The target is a GTP-binding protein from Pseudomonadota.

Target sequence: MIVNKKVCIIGGFAVGKTSLVRRYVLSEFSPVYKATLGVNIYKYSDKITIQGKDEITVNQVIWDIEGSTTRHELLKNYIRGSAGALVVGDVSREDSIDDMIVHAELFNSICHARPMVFAFNKIDLLTAPFTYDDSLYQRFGGLALQTSAATGQAVPELFRALAMRIIELGA

Starting binder sequence: MEDFEELFFFALEIIEDLKSNKKFKLSPKEEKKLEKLFLKFIKKFNEEFEKGDDEDDEEIRRR

Predicted complex (target, then binder):
């Protein structure tokens, strides 16, 4: 079975969103379609299995939305129609972590009741364990991973977790 | 859906070429018109994608 899903990747400036996508899609498999006004669009297929069901091929159209200020109307339409989102922050910059909640609230207001997965990215830059207040994320489904696009840590798991939640919600 | 998706991405490539080509310095007025056109394409893409997404979800549930 083949399904088509729009997903978006949101987060503050320079948190590594594009690096996460490129690490996941491997440039060989994905044409990059660049919109003129603050988004890059990727296509990638992944295969998932839900318990008690056959394997599903999930064709993703990934909207990598620029973290700088984008006009509100454009940003809203970049997000709209998404089956789910990745919300990305940079563990080395606390302001970008605070921004994750702002982006999650925006996504929830546009794509009501659709799944989100949080990425605490650039974990390779820390020498001490990263900690966060888990309660802040529970209203959004509570799934967060610590990732590094530079090392590949938890990158496949991040995207697979989102795809799984999208398909489970539709089920 | 594949036909509409192909048309959408083709249109995006044209728009990107127009904005990135230094030979074509767009005026602020022309850039606003291009942005409005781009927004219309995105809205139509979202509408078509939402219809296909609902059909795919129903098929998943039937399995």
């Amino acid at each position: 079975m083949i399904v088509n899903k729009k997903v978006c990747i949101i987060g503050g400036f320079a948190v590594g969103k594009t690096s996460l996508v490129r690490r996941y899609v491997l440039s060989e498999f994905s044409p990059v379609y660049k919109a003129t006004l603050g988004v890059n669009i990727y296509k990638y297929s992944d295969k998932i299995t839900i318990q008690g069901k056959d394997e599903i091929t999930v064709n993703q159209v990934i909207w990598d939305i620029e973290g700088s200020t984008t006009r509100h109307e454009l940003l809203k339409n970049y997000i709209r129609g998404s089956a789910g989102a990745l919300v990305v922050g940079d563990v080395s910059r606390e302001d970008s972590i605070d921004d994750m909640i702002v982006h999650a609230e925006l996504f929830n207001s546009i794509c009501h009741a659709r799944p989100m997965v949080f990425a605490f990215n650039k974990i390779d830059l820390l020498t001490a364990p990263f900690t966060y207040d888990d309660s802040l994320y529970q209203r959004f489904g509570g799934l967060a991973l610590q990732t590094s696009a530079a090392t590949g840590q938890a990158v496949p798991e991040l995207f697979r977790a989102l795809a799984m939640r999208i398909i489970e919600l539709g089920a | 859906m594949e036909d509409f998706e192909e048309l959408f991405f083709f249109a995006l490539e044209i728009i990107e070429d127009l904005k990135s080509n230094k030979k074509f310095k767009l005026s602020p007025k022309e850039e606003k018109k291009l942005e409005k056109l781009f927004l219309k394409f995105i809205k139509k893409f979202n509408e078509e994608f939402e219809k296909g997404d609902d059909e795919d979800d129903e098929e998943i549930r039937r399995r």

All structures and changes in binding described here are computational predictions, not experimental observations.

The first round puts tryptophan in place of the binder's Asp53, and the design ranks level with the starting one. The aspartate forms a salt bridge with target Lys5, whereas the indole lies against that lysine and reaches target Ala83 and Arg114. The broader contact may just offset the lost charge pair. The mutation is not kept.

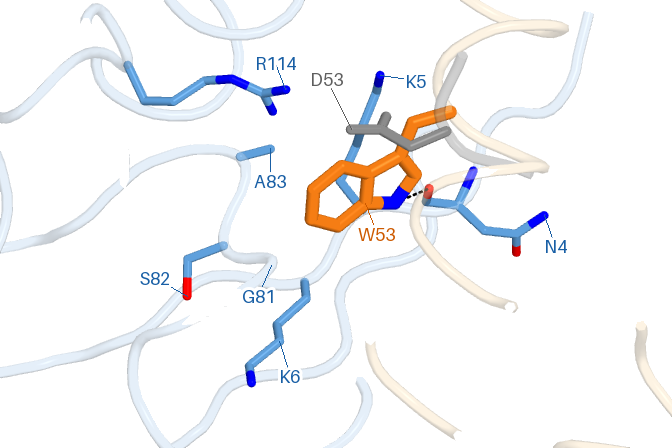
Tryptophan in place of Asp53 near target Lys5, Ala83 and Arg114, with the old side chain gray, the new one orange and target residues blue. In every panel, a dashed line is a polar contact in that particular model; the text goes by what most predictions agree on, which may be fewer bonds.

Tyrosine in place of Phe49, together with histidine in place of Arg61, leaves the ranking essentially unchanged. The new ring at 49 still meets target Asn4, Lys5 and Lys6 but leaves Val61. The histidine gives up the hydrogen bond to the backbone of target Gly170, and binder Asp56 loses contact with target Val3 and Asn4. These losses appear tolerable, but the starting design stays.

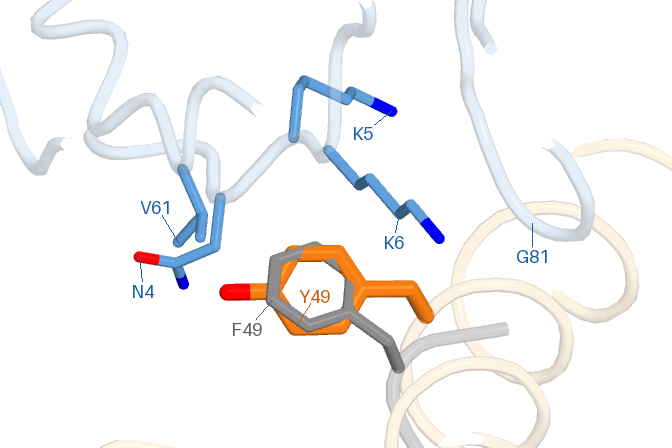
Tyrosine in place of Phe49, beside target Asn4, Lys5, Lys6 and Val61.

With asparagine in place of Phe49, the design again ranks alongside the start and is set aside. The small amide exchanges the ring's contacts for a hydrogen bond to the backbone of target Gly81, while binder Phe9 picks up target Val61. An aromatic residue at 49 therefore seems dispensable in this setting.

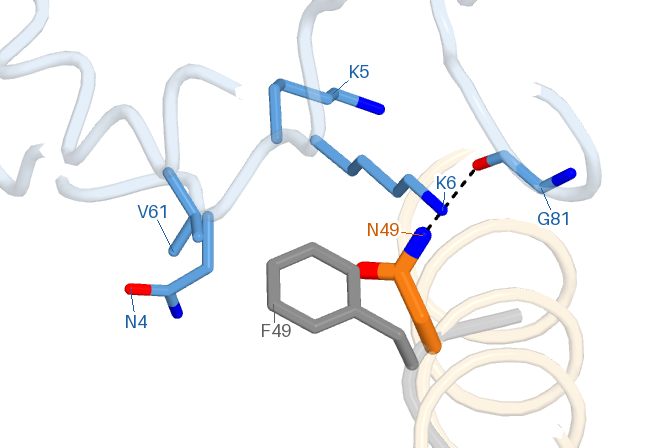
Asparagine in place of Phe49, with target Lys5, Val61 and Gly81.

The fourth round tries asparagine in place of Asp53, which ranks higher and becomes the best design so far. The neutral amide hydrogen-bonds to target Lys5 and rests against target Arg114. Binder Asp56 now forms a salt bridge with that lysine, and binder Asp57 loses its own. One plausible reading is that removing a charge from this acidic cluster lets the remaining groups settle better around the lysine.

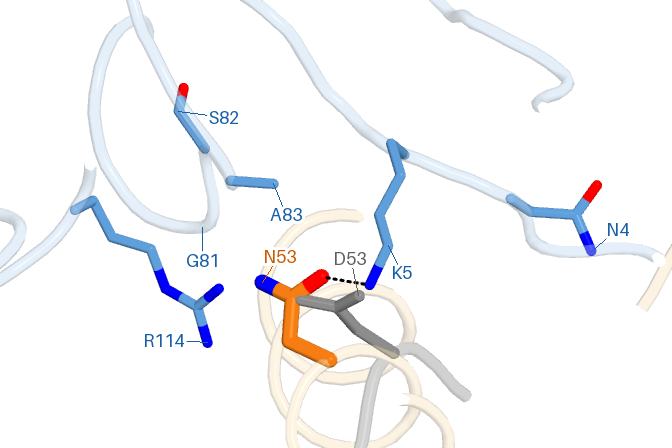
Asparagine in place of Asp53, near target Lys5, Gly81 and Arg114.

Tyrosine in place of the binder's Lys43 and methionine in place of Asp56 give what is expected to be a weaker binder, so both are dropped. The tyrosine lies against target Asn77 and Arg80 but cannot keep the salt bridge to target Glu73. The methionine retains target Val3 but forfeits the salt bridge to Lys5. Lost charge pairing is a likely cause, though the cost cannot be assigned to either mutation alone.

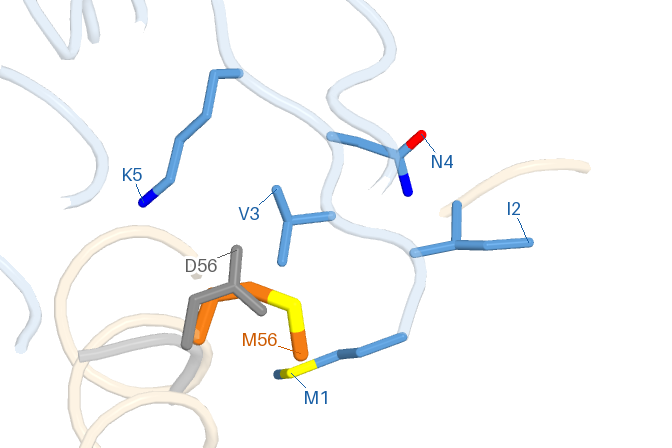
Methionine in place of Asp56, alongside target Val3, Asn4 and Lys5.

Valine in place of Leu12 makes no appreciable difference to the ranking. Both side chains contact target Tyr33, which suggests that a shorter aliphatic group can serve beside this aromatic residue. Leucine stays.

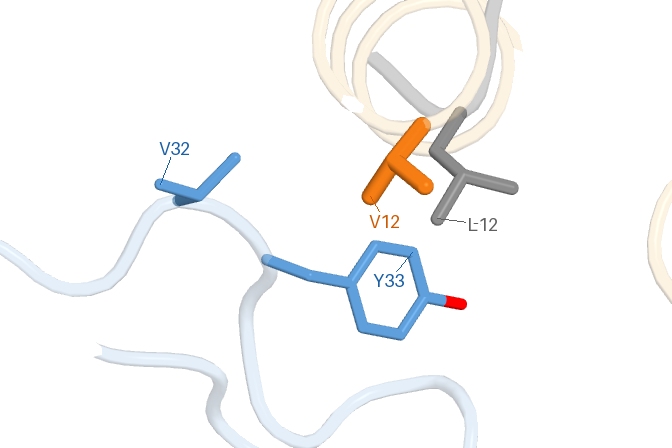
Valine in place of Leu12, next to target Val32 and Tyr33.

Aspartate in place of Leu12 ranks lower and is discarded. The residue leaves target Tyr33 for Ala35 and hydrogen-bonds to the backbone of target Thr36. Read with the valine result, this points to a preference for a nonpolar side chain: stripping water from a carboxylate is costly, and the new bond probably does not repay it.

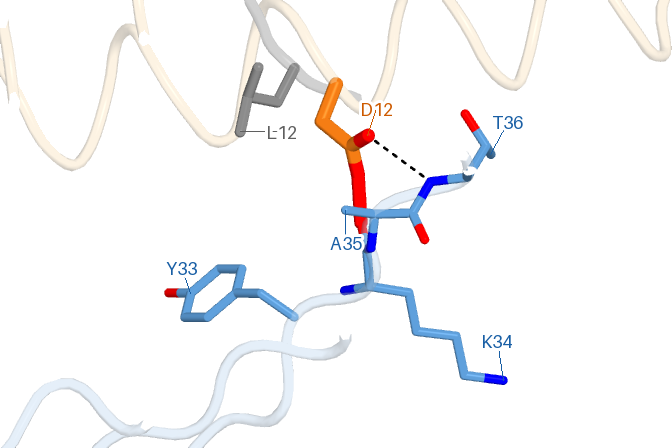
Aspartate in place of Leu12, with target Tyr33, Ala35 and Thr36.

In the eighth round, valine in place of Asn53 is expected to weaken binding. Valine's side chain cannot hydrogen-bond to target Lys5; it only grazes that residue and target Asn4, and the contact with target Arg114 disappears. The lysine's salt bridge also moves back from binder Asp56 to Asp57. Asparagine is retained, and its advantage over aspartate, tryptophan and valine may lie in offering a hydrogen bond without a charge.

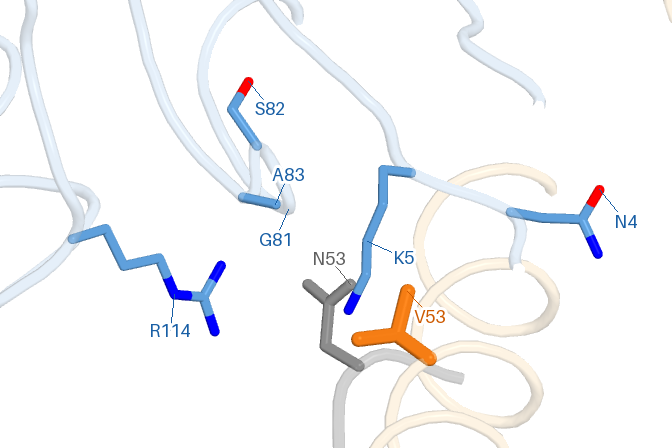
Valine in place of Asn53, near target Asn4, Lys5 and Arg114.

Aspartate in place of Glu59 ranks on a par with the best design so far and is not adopted. Either acid contacts the target's Met1, so the extra methylene group seems to matter little.

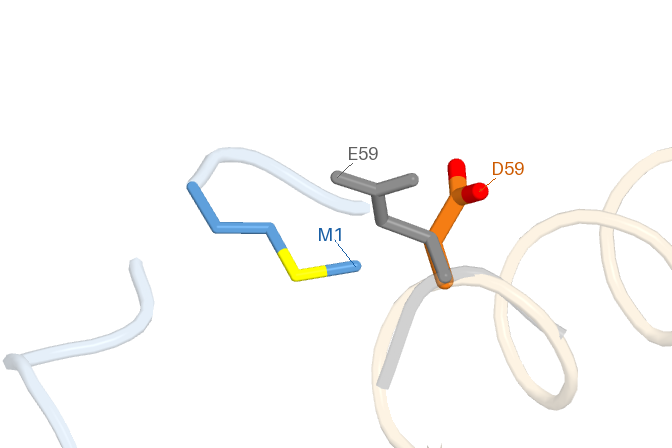
Aspartate in place of Glu59, beside target Met1.

The tenth round combines serine in place of the binder's Met1, tyrosine in place of Glu5, leucine in place of Phe9 and glycine in place of Asn46. The result is expected to be a stronger binder, and all four mutations are carried forward. Position 5 trades a salt bridge with target Lys43 for ring contacts with Asn4, Asn59 and Val61 on the target's strands. Leu9 meets target Lys43, where the phenylalanine had lain against target Val32, Tyr33 and Ile41. Ser1 only brushes the target, and Gly46 surrenders hydrogen bonds to target Lys6 and the backbone of Asn77 and Arg80.

Nearby, binder Phe8 gains target Val61, binder Leu12 gains target Ile41, and binder Glu47 forms a salt bridge with target Arg80. Better coverage of the strands may outweigh the lost polar bonds, but this round isolates no single mutation.

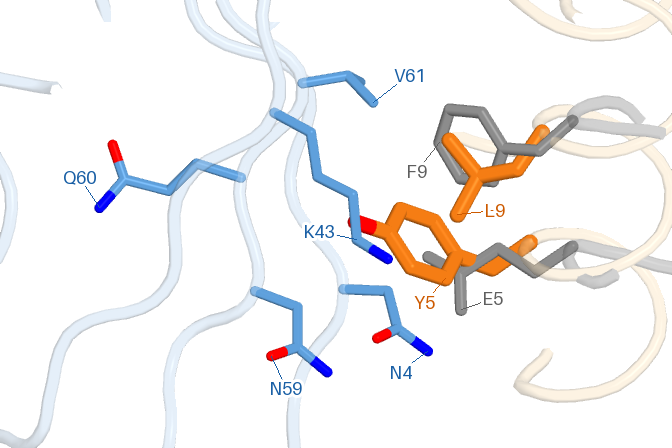
Leucine in place of Phe9 and tyrosine in place of Glu5, with the old binder laid onto the new pose near target Asn4, Lys43, Asn59 and Val61.

Glutamine in place of Glu35 leaves the rank much as it is, and glutamate remains. By this stage the acid contacts target Leu37 but no longer pairs with target Arg71, and the amide merely skims target Thr36 and Leu37. There is apparently little for the charge to do.

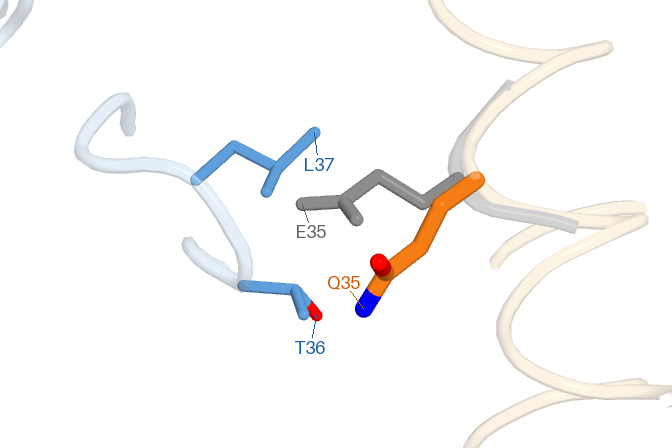
Glutamine in place of Glu35, by target Thr36 and Leu37.

With proline in place of Glu47, the design ranks lower and is not kept. Proline still touches target Arg80 but cannot form the salt bridge, and binder Phe49 slips away from target Lys5 and Val61. Proline also lacks the backbone hydrogen that a helix normally uses, so distortion of the binder's second helix may add to the cost of the lost charge.

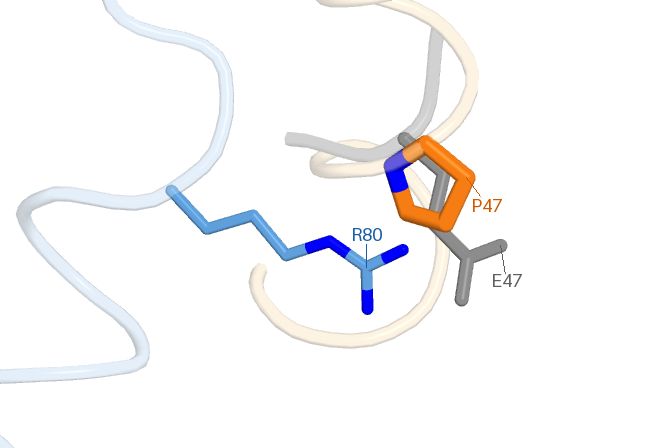
Proline in place of Glu47, facing target Arg80.

Arginine in place of Lys19 is expected to bind about as well as the best design so far. Lysine makes only glancing contact with target Thr36, while arginine hydrogen-bonds to both Thr36 and Tyr33 of the target. Binder Leu9 meanwhile loses target Lys43. The added bonds bring no net predicted gain, and lysine stays.

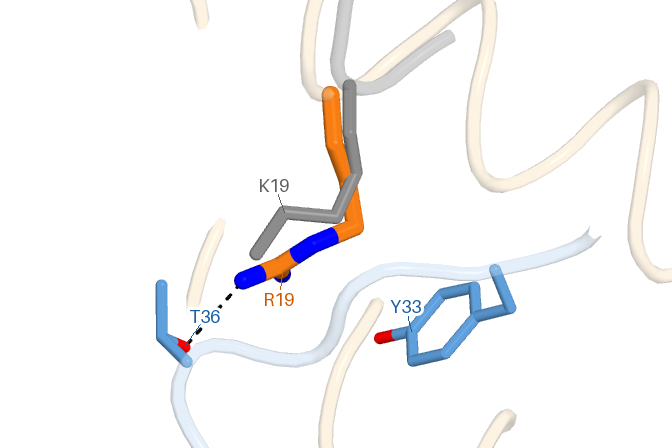
Arginine in place of Lys19, with target Tyr33 and Thr36.

Glycine in place of Phe8 yields a weaker predicted binder, so phenylalanine is retained. Its ring covers target Val61 and Trp63, while glycine makes no lasting contact. Binder Leu9 and Phe45 take up those two residues, but binder Tyr5 loses target Asn59 and binder Leu12 loses target Ile41. The neighbors seem unable to replace a large hydrophobic group here, and glycine may also loosen the first helix.

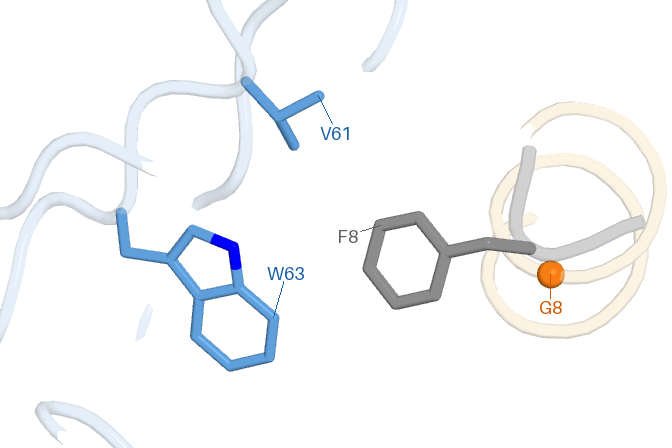
Glycine in place of Phe8, opposite target Val61 and Trp63.

The fifteenth round places lysine in place of Glu35, with no real change in rank, and the mutation is left behind. Lysine contacts target Leu37 just as glutamate does. Acidic, neutral and basic residues thus fare alike, suggesting that this position is indifferent to charge.

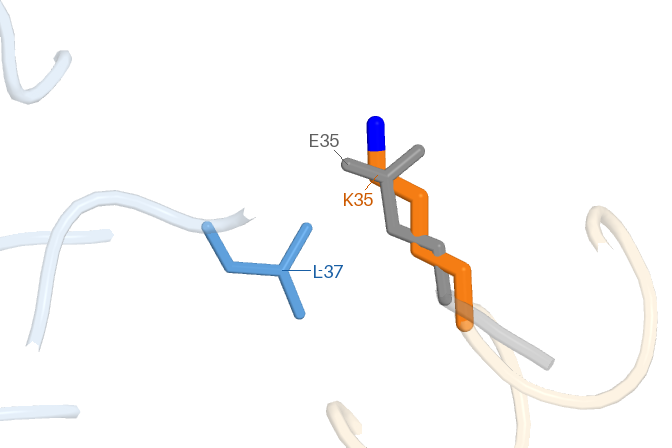
Lysine in place of Glu35, beside target Leu37.

Isoleucine in place of Ala11 ranks higher and joins the best design so far. Neither residue, in the binder's first helix, makes sustained contact with the target, so the contacts do not explain the result. The larger side chain might improve packing within the binder, but that is conjecture.

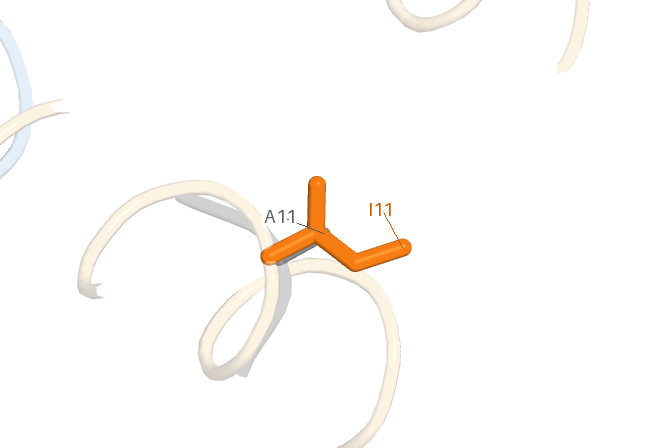
Isoleucine in place of Ala11, with no target residue near enough to be drawn.

Asparagine in place of Tyr5 is expected to make a far weaker binder, and tyrosine stays. The amide hydrogen-bonds to target Asn4 but no longer reaches target Asn59 or Val61. Binder Phe8 also loses Val61, and binder Leu12 shifts from target Ile41 to Tyr33. This single mutation supports an important role for the tyrosine, whose broad ring probably helps seat the first helix across the target's strands.

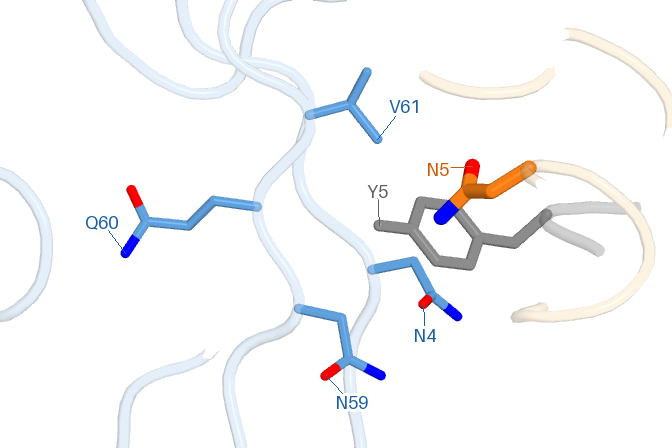
Asparagine in place of Tyr5, near target Asn4, Asn59 and Val61.

Serine in place of Glu2 and valine in place of Ile42 together rank higher, and both are kept. Position 2 only brushes target Asn4 before and after, and valine preserves the isoleucine's contacts with target Trp63, Asn77 and Tyr78. The gains lie elsewhere, with binder Leu12 recovering target Tyr33 and binder Phe38 recovering target Tyr78. A smaller residue at 42 may let the helices settle closer, although its effect cannot be separated from that of the serine.

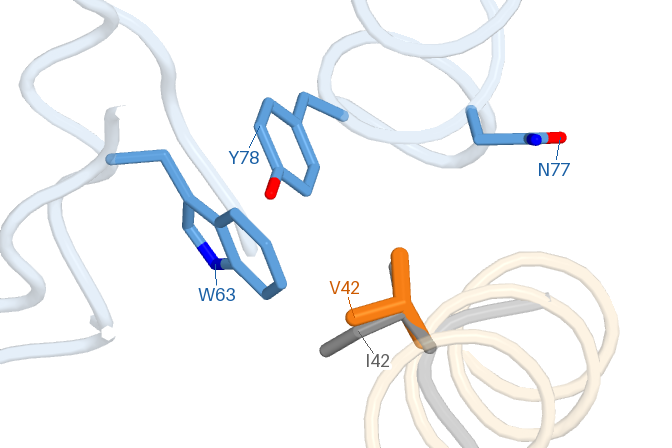
Valine in place of Ile42, among target Trp63, Asn77 and Tyr78.

Methionine in place of Glu16 produces a comparable ranking and is not adopted. It keeps the contact with target Lys34 and adds target Ala35, but this extra nonpolar contact appears to be worth little.

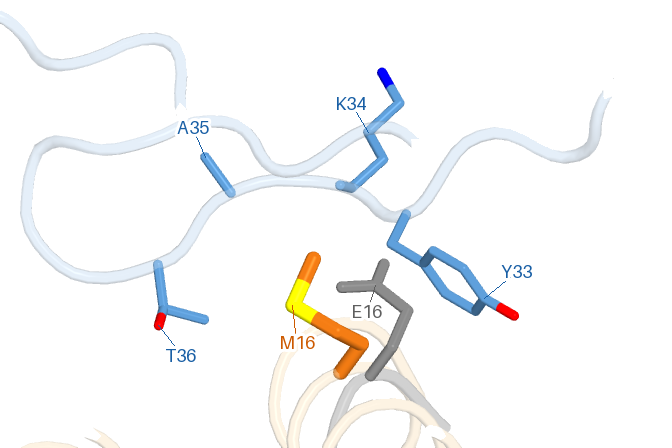
Methionine in place of Glu16, alongside target Lys34 and Ala35.

The best design overall is the one from the eighteenth round, which differs from the start by Ser1, Ser2, Tyr5, Leu9, Ile11, Val42, Gly46 and Asn53. It ranks far higher than the starting design, and its interface is predicted with confidence.

Final binder sequence: SSDFYELFLFILEIIEDLKSNKKFKLSPKEEKKLEKLFLKFVKKFGEEFEKGNDEDDEEIRRR

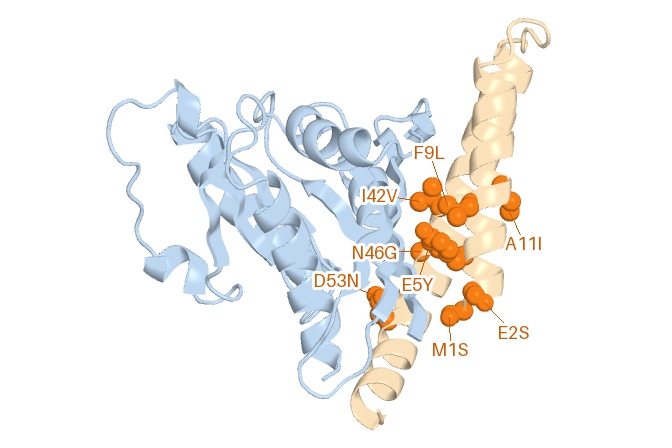
The whole final complex, with the target pale blue, the binder pale orange and the side chains that differ from the start as orange spheres.

The predictions favor a binder whose first helix lays aromatic and aliphatic side chains across the target's strands. That means tyrosine at 5 against target Asn4, Asn59 and Val61, phenylalanine at 8 over target Val61 and Trp63, and a nonpolar residue at 12 beside target Tyr33 and Ile41. Isoleucine at 11 is preferred to alanine despite lying off the interface.

On the second helix, the favored design sets Phe38 and Val42 against target Tyr78, pairs glutamate at 47 with target Arg80, and offers target Lys5 a neutral amide at 53 and an acid at 56. Val42, like Ser1, Ser2, Leu9 and Gly46, is supported only as part of a combination. Binder positions 16, 19, 35, 49, 59 and 61 tolerate the substitutions tried without gaining from them.

The predictions argue against replacing the rings at 5 and 8 with small residues, and against aspartate at 12, proline at 47, valine at 53 and the joint removal of the charges at binder positions 43 and 56. On the first helix especially, a new hydrogen bond appears to be a poor exchange for the nonpolar contacts at 5 and 12.